# A minibinder against bacterial cysteine dioxygenase

The starting design is an 84-residue minibinder that lays two helices against a bacterial cysteine dioxygenase. All structures and binding effects described here come from computation, not from measurement.

Target sequence: MPLTLQTLAVRIRETLQHGNDPAGREQAAAILRDALQDRAFVQSLFDDRSPERKVVYQDPQLGFCILAHRYTDARQGGPHDHGPSWAIYGQAEGETVMSDWQRVDGAAAGERVRVRKLREYTMRPGDVRVYNEGDIHAPGRSGPTRLVRIEGVNLETVARGSYQALRE

Starting design: HFPFLPFFSRRERRALLQAAYDEKQRALERLQERREARRRRRRARGGGGEVVVDDDDDEEEAALAREESRLAIEISALFLLLQQ

The predicted pose of the binder on its target:
Amino acid sequence: MPLTLQTLAVRIRETLQHGNDPAGREQAAAILRDALQDRAFVQSLFDDRSPERKVVYQDPQLGFCILAHRYTDARQGGPHDHGPSWAIYGQAEGETVMSDWQRVDGAAAGERVRVRKLREYTMRPGDVRVYNEGDIHAPGRSGPTRLVRIEGVNLETVARGSYQALRE
Amino acid sequence: HFPFLPFFSRRERRALLQAAYDEKQRALERLQERREARRRRRRARGGGGEVVVDDDDDEEEAALAREESRLAIEISALFLLLQQ
């Protein structure tokens, strides 16, 4: 069956219906990884007018969404999670230097939760990564990038935690 | 949502669903363009750094995000009906 947004969305939907847990999300990530190999499909999600965040599908029953992100500038994001939800990042074009972060003990009352960097890795076109509930990560890019994301809920509609990064 | 669909032939039903899908897809695209333009203006007001947001801008941005989500859900529902 030829790859379309339709077939991708249906396959993700069916996968998450069987189990919306870390294992099910890894299976959805594998489906996305395969989709990223289809250059024509990936290119169909973007054009020179695409916004930084484009919701291309939102499931009316399960609530998950598929997004196309088009970035044209360099930017370093701060550490964050996805609140009560999760996300799958799929690198479509360019590179993202991602980092994973860990909570540090001893936050004083009234202070933001402090975090320290555990690791850093580069996502290249075709790479996919799952971030489950509470997984703290920070993306960085040095230039134009394109991502295809799957979010457990439209993240613009939920509150997310605030973290203070520890400097060296 | 099309409550009168049972009164049409299968071919007529598909045509109506396709037209509704196309109309909502165009509406979603216009909304996404509006939000992108808004985002560019907010960045310019912030001096090229962090976005400066007042209470009215937050409320309007939240309303646009909710409308985008609603359209995406409606389009996805039509998409699934067109599978049948």

The binder's first helix makes mostly polar contacts, with salt bridges from Glu33, Arg35 and Arg43 to target Arg49, Glu156 and Glu52, respectively. The second helix follows the target strand bearing Val55, Tyr57 and Gln58, covers Pro60 in the next loop, and reaches Leu5 and Gln6 on a target helix. Each variant is compared with the parent sequence, meaning the best design up to that point.

## Phenylalanine 79 to aspartate

Replacing phenylalanine 79 with aspartate yields a looser predicted binder. In the parent sequence, this second-helix ring rests against target Leu5, Gln6 and Tyr57, whereas the variant has no reliable pose. A short, charged side chain probably covers this largely nonpolar patch poorly and is costly to strip of water.

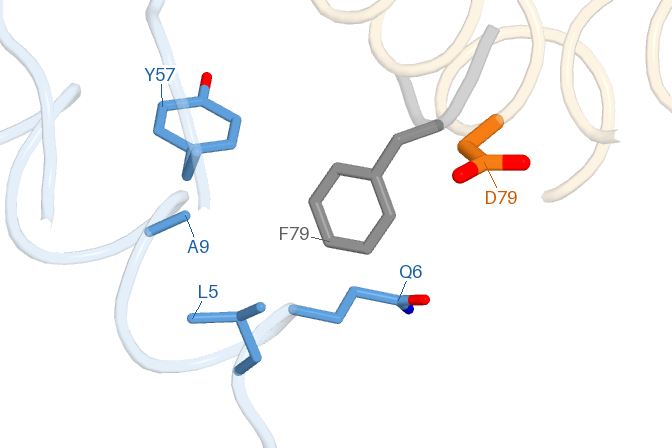
Phenylalanine 79 (gray) to aspartate (orange), overlaid on the parent's pose, with target Leu5, Gln6, Ala9 and Tyr57 in blue. The close-ups each come from a single predicted structure, whose polar contacts are dashed; a bond that most other predictions lack is treated as absent in the text.

## Isoleucine 73 to asparagine

According to the prediction, isoleucine 73 to asparagine makes the binder worse at holding the target. Ile73, on the second helix, lies against target Gln58 and Pro60, and the variant cannot be placed with confidence. Asparagine lacks methyl groups, so it may be a poor partner for the proline ring.

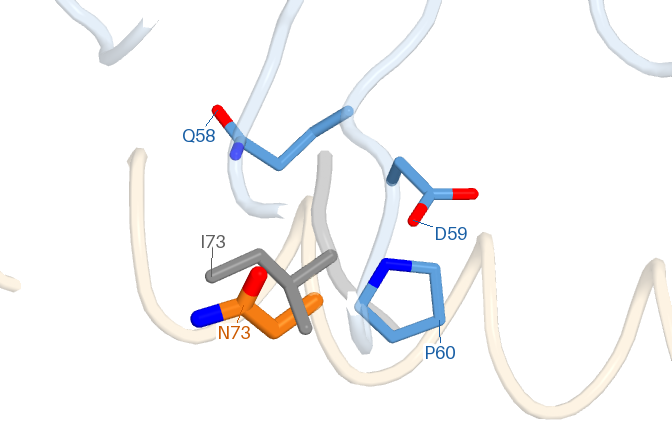
Isoleucine 73 to asparagine, with target Gln58, Asp59 and Pro60.

## Glutamate 33 to aspartate

With glutamate 33 changed to aspartate, predicted recognition of the target is intact. The shorter acid loses the salt bridge to target Arg49 and finds no lasting partner, while binder Glu36 comes near the similarly charged target Glu52. The bridge appears to contribute little. The parent sequence stays as it is.

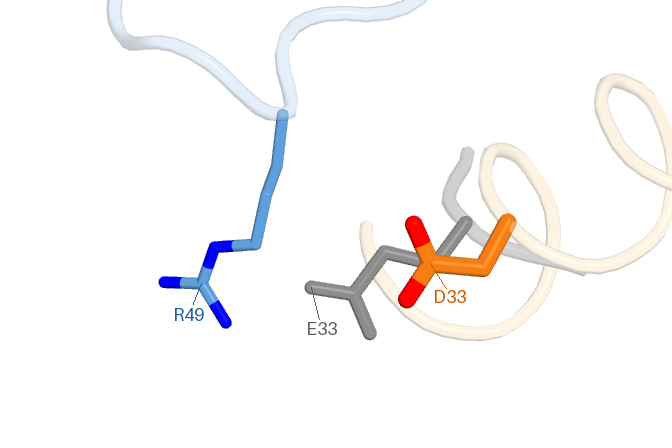
Glutamate 33 to aspartate, with target Arg49.

## Glutamate 33 to arginine

For glutamate 33 to arginine, the predicted change in binding is negligible. The salt bridge gives way to a glancing contact with target Arg49. Tolerance of a reversed charge suggests that this position has room to turn toward solvent. Glu33 is retained.

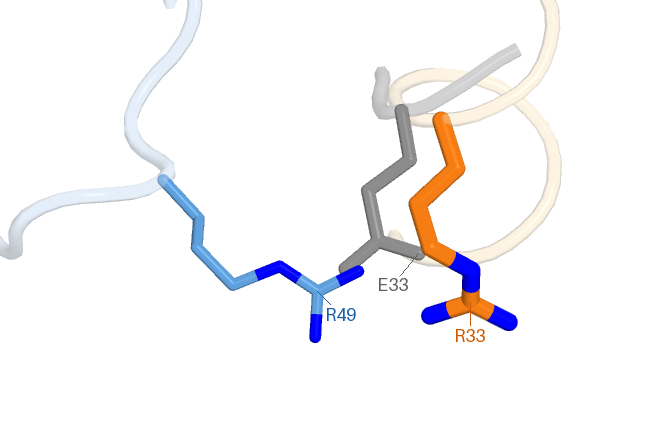
Glutamate 33 to arginine, with target Arg49.

## Arginine 39 to methionine

The arginine 39 to methionine variant has a looser predicted grip than the parent sequence. Arg39, on the first helix, only brushes target Pro51 and Glu52, yet the variant has no dependable pose. Such light contacts do not explain the loss, although a positive charge near Glu52 may help.

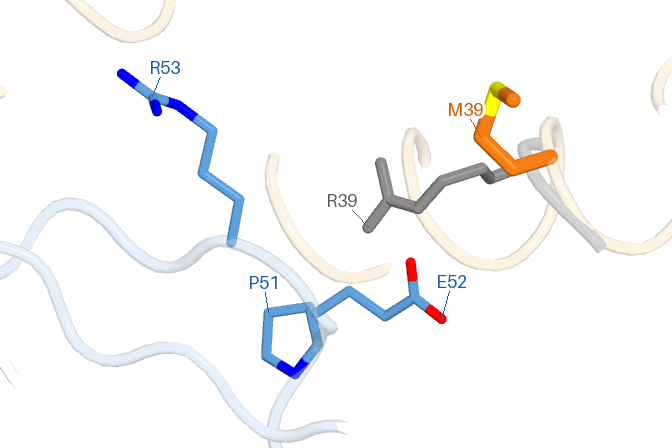
Arginine 39 to methionine, overlaid on the parent's pose, with target Pro51, Glu52 and Arg53.

## Glutamate 33 to proline and leucine 80 to proline

Prolines in place of glutamate 33 and leucine 80 are a predicted setback. The parent's Glu33 pairs with target Arg49 and its Leu80 sits on target Pro60; the variant's placement is uncertain. Proline cannot donate a backbone hydrogen bond and could distort either helix, so neither replacement can be singled out.

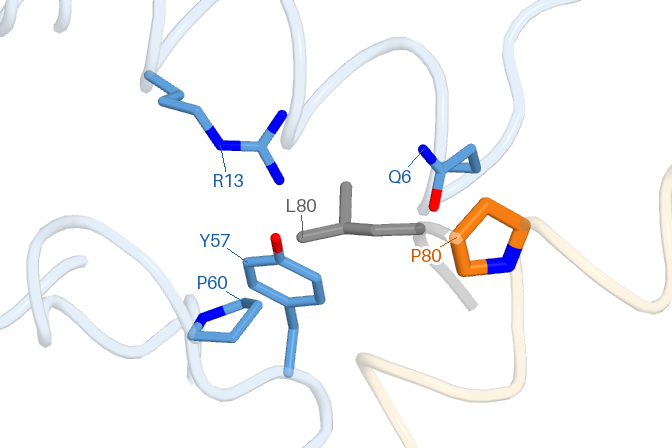
Leucine 80 to proline, with target Gln6, Arg13, Tyr57 and Pro60.

## Glutamate 23 to isoleucine and isoleucine 73 to threonine

Glutamate 23 to isoleucine, applied together with isoleucine 73 to threonine, yields a tighter predicted binder. Position 23, on the first helix, has no persistent target contact before or after. Thr73 stays on target Pro60 but gives up Gln58. Binder Glu68 now settles against target Val55, and binder Ser69 loses its hydrogen bond to target Gln58.

Unlike asparagine, threonine keeps isoleucine's branched shape and a methyl group, which may suit Pro60. The gain cannot be assigned to either replacement alone, and both enter the parent sequence.

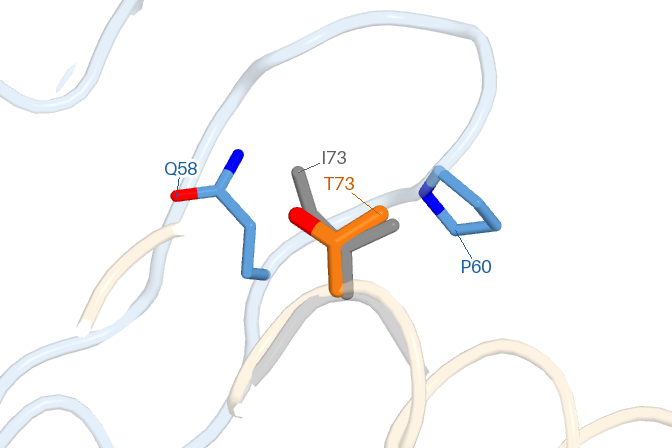
Isoleucine 73 to threonine, with target Gln58 and Pro60.

## Leucine 28 to phenylalanine

Leucine 28 to phenylalanine is predicted to leave the binder less able to hold the target. Leu28, on the first helix, just grazes target Val55, and no trustworthy pose emerges for the variant. The larger ring may crowd the strand or the binder's own helices, but the contacts do not settle this.

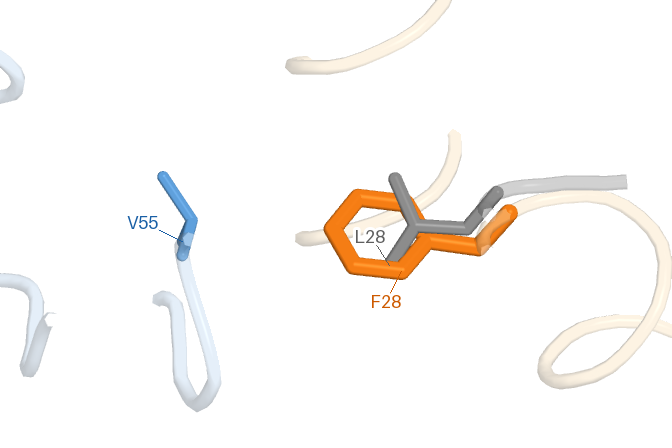
Leucine 28 to phenylalanine, with target Val55.

## Arginine 35 to leucine

In the arginine 35 to leucine variant, predicted recognition of the target is far better. Arg35 forms a salt bridge with target Glu156, whereas Leu35 makes no sustained target contact. Binder Arg39, one helical turn along, takes over the bridge, though it also approaches the positive target Arg53. Binder Arg43 now lies against target Glu52.

One reading is that the neighboring arginines compete for Glu156, and removing Arg35 lets the helix seat better. Leucine also favors helix formation. This variant becomes the parent sequence.

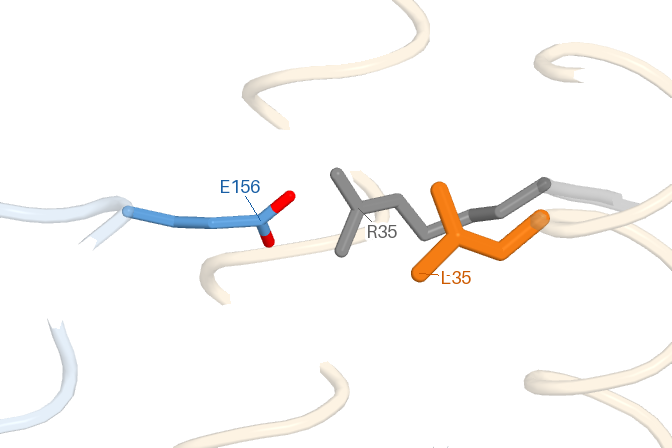
Arginine 35 to leucine, with target Glu156.

## Glutamine 32 to histidine and arginine 43 to isoleucine

For glutamine 32 to histidine combined with arginine 43 to isoleucine, the predicted change in binding is a large decrease. In the parent's first helix, Gln32 leans on target Lys54 and hydrogen bonds to the backbone of Val55, while Arg43 pairs with target Glu52. The variant has no reliable pose. Histidine may miss the backbone and isoleucine cannot form a salt bridge, so either could be responsible.

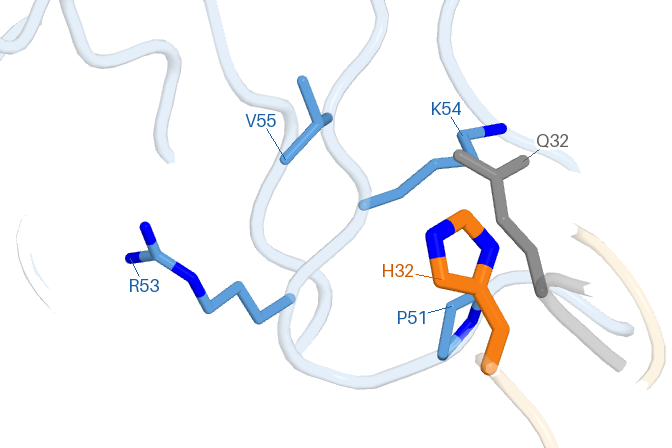
Glutamine 32 to histidine, with target Pro51, Arg53, Lys54 and Val55.

## Glutamate 36 to lysine

With glutamate 36 changed to lysine, the modelled grip is far looser than before. Glu36, on the first helix, rests on target Pro51, and the variant cannot be confidently positioned. The target carries Arg49, Arg53 and Lys54 along this stretch, so an added positive charge may be repelled.

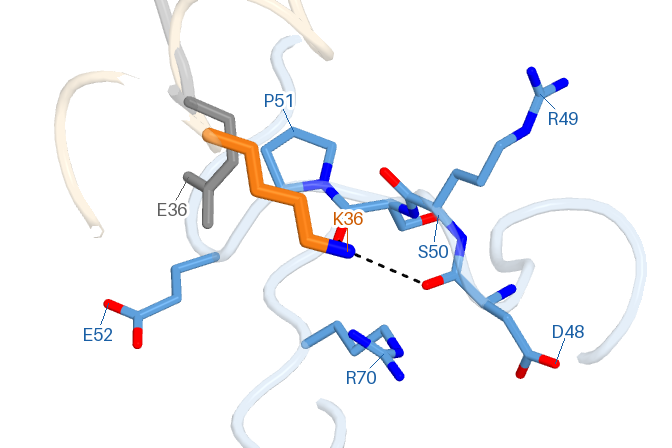
Glutamate 36 to lysine, with target Asp48, Arg49, Ser50, Pro51, Glu52 and Arg70.

## Glutamate 68 to isoleucine

Glutamate 68 to isoleucine is likely a setback for predicted binding. From the second helix, Glu68 lies against target Val55 and hydrogen bonds to its backbone; Ile68 hardly reaches that residue. Binder Arg43 also stops packing against target Glu52. Binder Arg39 and Glu61 move away from like charges on target Arg53 and Glu156, but that does not compensate. The strand's exposed backbone seems to need a polar partner.

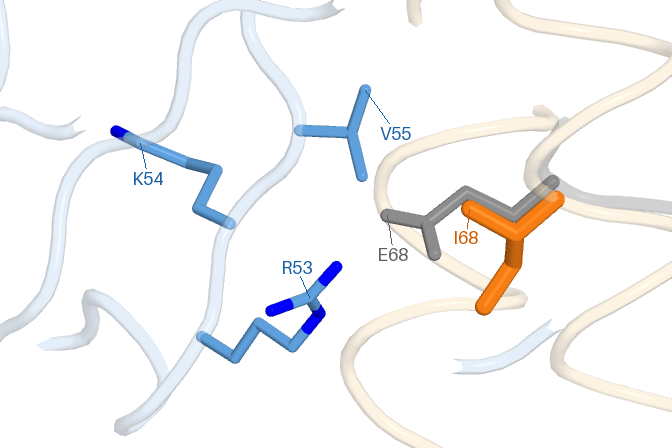
Glutamate 68 to isoleucine, with target Arg53, Lys54 and Val55.

## Arginine 43 to tyrosine

Replacing arginine 43 with tyrosine yields a far looser predicted binder. Arg43 both lies against target Glu52 and forms a salt bridge with it, despite the nearby positive target Arg75. The variant's pose is uncertain. Tyrosine offers bulk and a hydroxyl but no positive charge, which suggests that the ion pair matters.

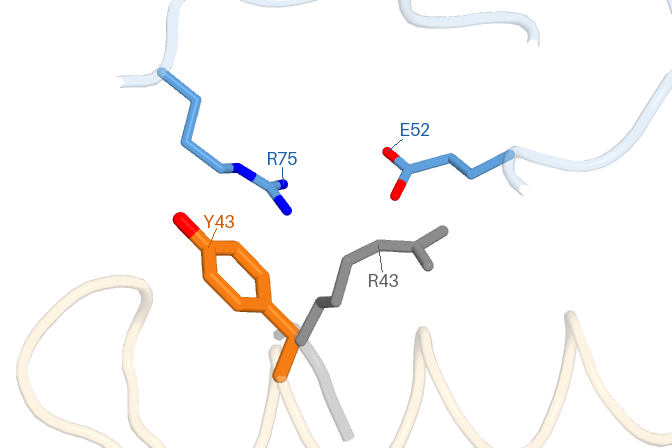
Arginine 43 to tyrosine, with target Glu52 and Arg75.

## Serine 76 to isoleucine

According to the prediction, serine 76 to isoleucine makes the binder much worse at holding the target. Ser76, on the second helix, fits against target Tyr57 and Gln58 and hydrogen bonds to the Gln58 backbone. No credible pose is found for the variant. Isoleucine has no hydroxyl and is probably too bulky for so close an approach.

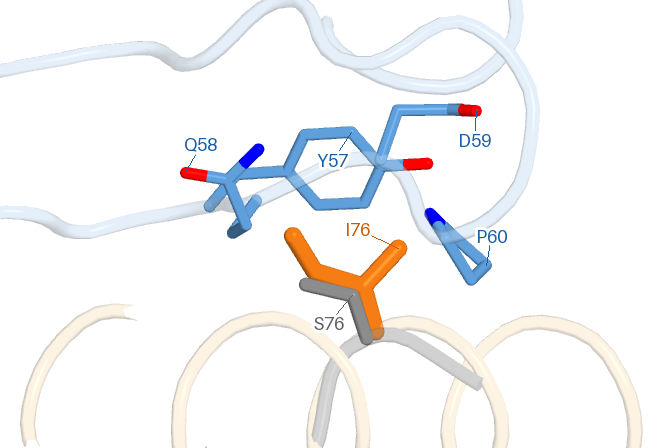
Serine 76 to isoleucine, overlaid on the parent's pose, with target Tyr57, Gln58, Asp59 and Pro60.

## Glutamine 32 to lysine and glutamine 83 to asparagine

With glutamine 32 changed to lysine and glutamine 83 to asparagine, predicted recognition is far poorer. In the parent sequence, Gln32 contacts target Lys54 and the Val55 backbone, and Gln83, at the end of the second helix, touches target Gln6. The variant has no dependable pose. Lys32 may be repelled by Lys54, and Asn83 may be too short, but their effects cannot be separated.

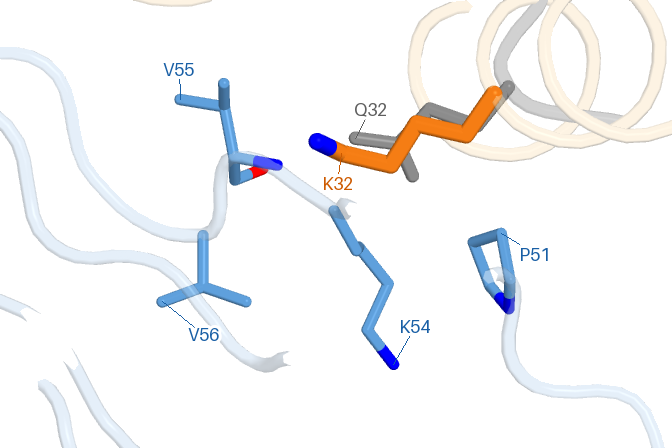
Glutamine 32 to lysine, overlaid on the parent's pose, with target Pro51, Lys54, Val55 and Val56.

## Arginine 43 to asparagine

For arginine 43 to asparagine, the computed change in binding is a large decrease. The salt bridge and packing with target Glu52 disappear, leaving only a faint contact with target Arg75. A new hydrogen bond from binder Ser69 to target Asn154 does not make up for them. As with tyrosine, the likely cause is the loss of a long, positive side chain.

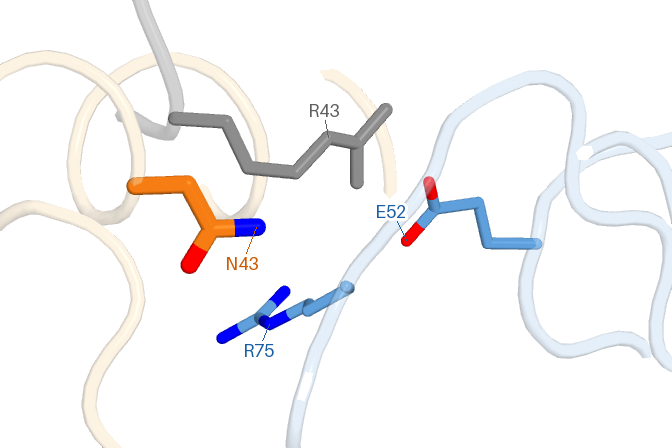
Arginine 43 to asparagine, with target Glu52 and Arg75.

## Phenylalanine 79 to methionine

The phenylalanine 79 to methionine variant has a tighter predicted grip than the parent sequence. Met79 keeps the packing against target Leu5, Gln6 and Tyr57 and adds a hydrogen bond from its backbone to Gln6. Binder Gln83 now also reaches target Val10. Methionine is nonpolar, unlike aspartate, and its flexibility may let the helix end sit closer than a rigid ring allows. This replacement joins the parent sequence.

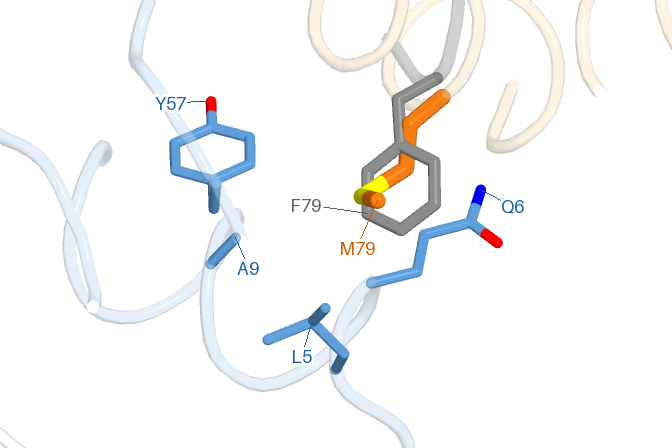
Phenylalanine 79 to methionine, with target Leu5, Gln6, Ala9 and Tyr57.

## Glutamine 83 to glycine

Glutamine 83 to glycine is predicted to be a major setback. Gln83 hydrogen bonds to target Gln6 and lies against Gln6 and Val10, whereas Gly83 scarcely meets Gln6. Binder Ala72 and Ser76 lose their packing on target Val55 and Gln58, while binder Gln32, Arg39 and Arg66 gain contacts with target Lys54, Arg53 and Thr157, respectively. The pattern suggests that the binder shifts once its helix end loses this anchor.

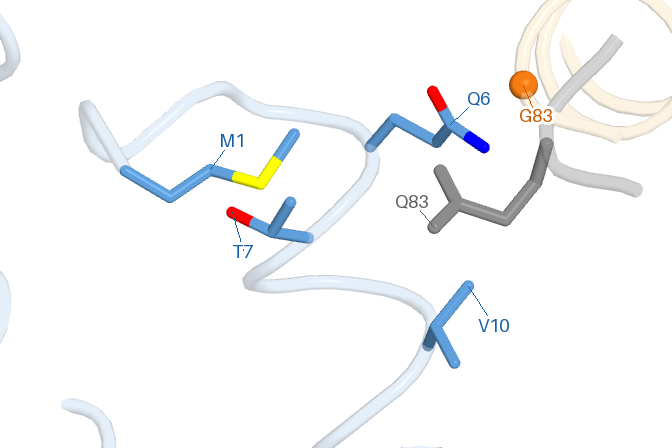
Glutamine 83 to glycine, with target Met1, Gln6, Thr7 and Val10.

## The resulting design

The best design carries glutamate 23 to isoleucine, arginine 35 to leucine, isoleucine 73 to threonine and phenylalanine 79 to methionine. It is predicted to bind far better than the starting design, and its interface is modelled with confidence.

Final sequence: HFPFLPFFSRRERRALLQAAYDIKQRALERLQERLEARRRRRRARGGGGEVVVDDDDDEEEAALAREESRLATEISALMLLLQQ

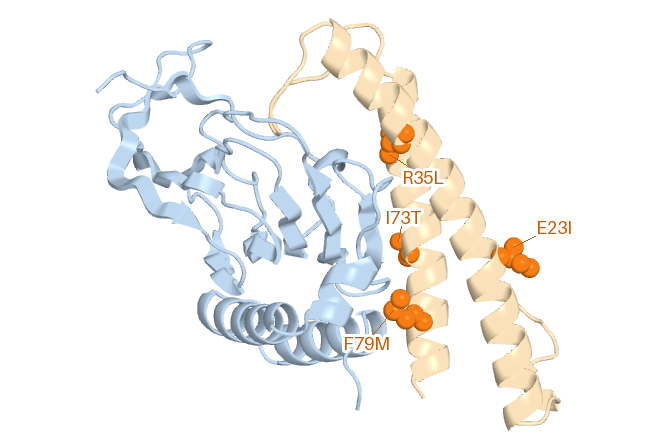
The whole final complex, with the target in pale blue, the binder in pale orange and the side chains that differ from the start as orange spheres.

## What the target wants from a binder

Along the target's strand, the predictions favor polar side chains that hydrogen bond to the backbone: binder Glu68 at Val55 and the small Ser76 at Gln58. Binder Gln32 makes a similar bond, though its value is not tested alone. Target Pro60 is covered by binder Thr73, Ala77 and Leu80. The patch at target Leu5, Gln6 and Tyr57 favors a flexible, nonpolar methionine at binder position 79, with Gln83 reaching Gln6 and Val10.

On the first helix, the predictions favor Arg43 for target Glu52, Arg39 for target Glu156, Glu36 beside target Pro51, and leucine over arginine at position 35. Position 33 accepts either charge.

The predictions argue against uncharged residues at binder positions 39 and 43, lysine at 36, isoleucine at 68 or 76, phenylalanine at 28, asparagine at 73, aspartate at 79 and glycine at 83. Prolines within the helices are probably also best avoided.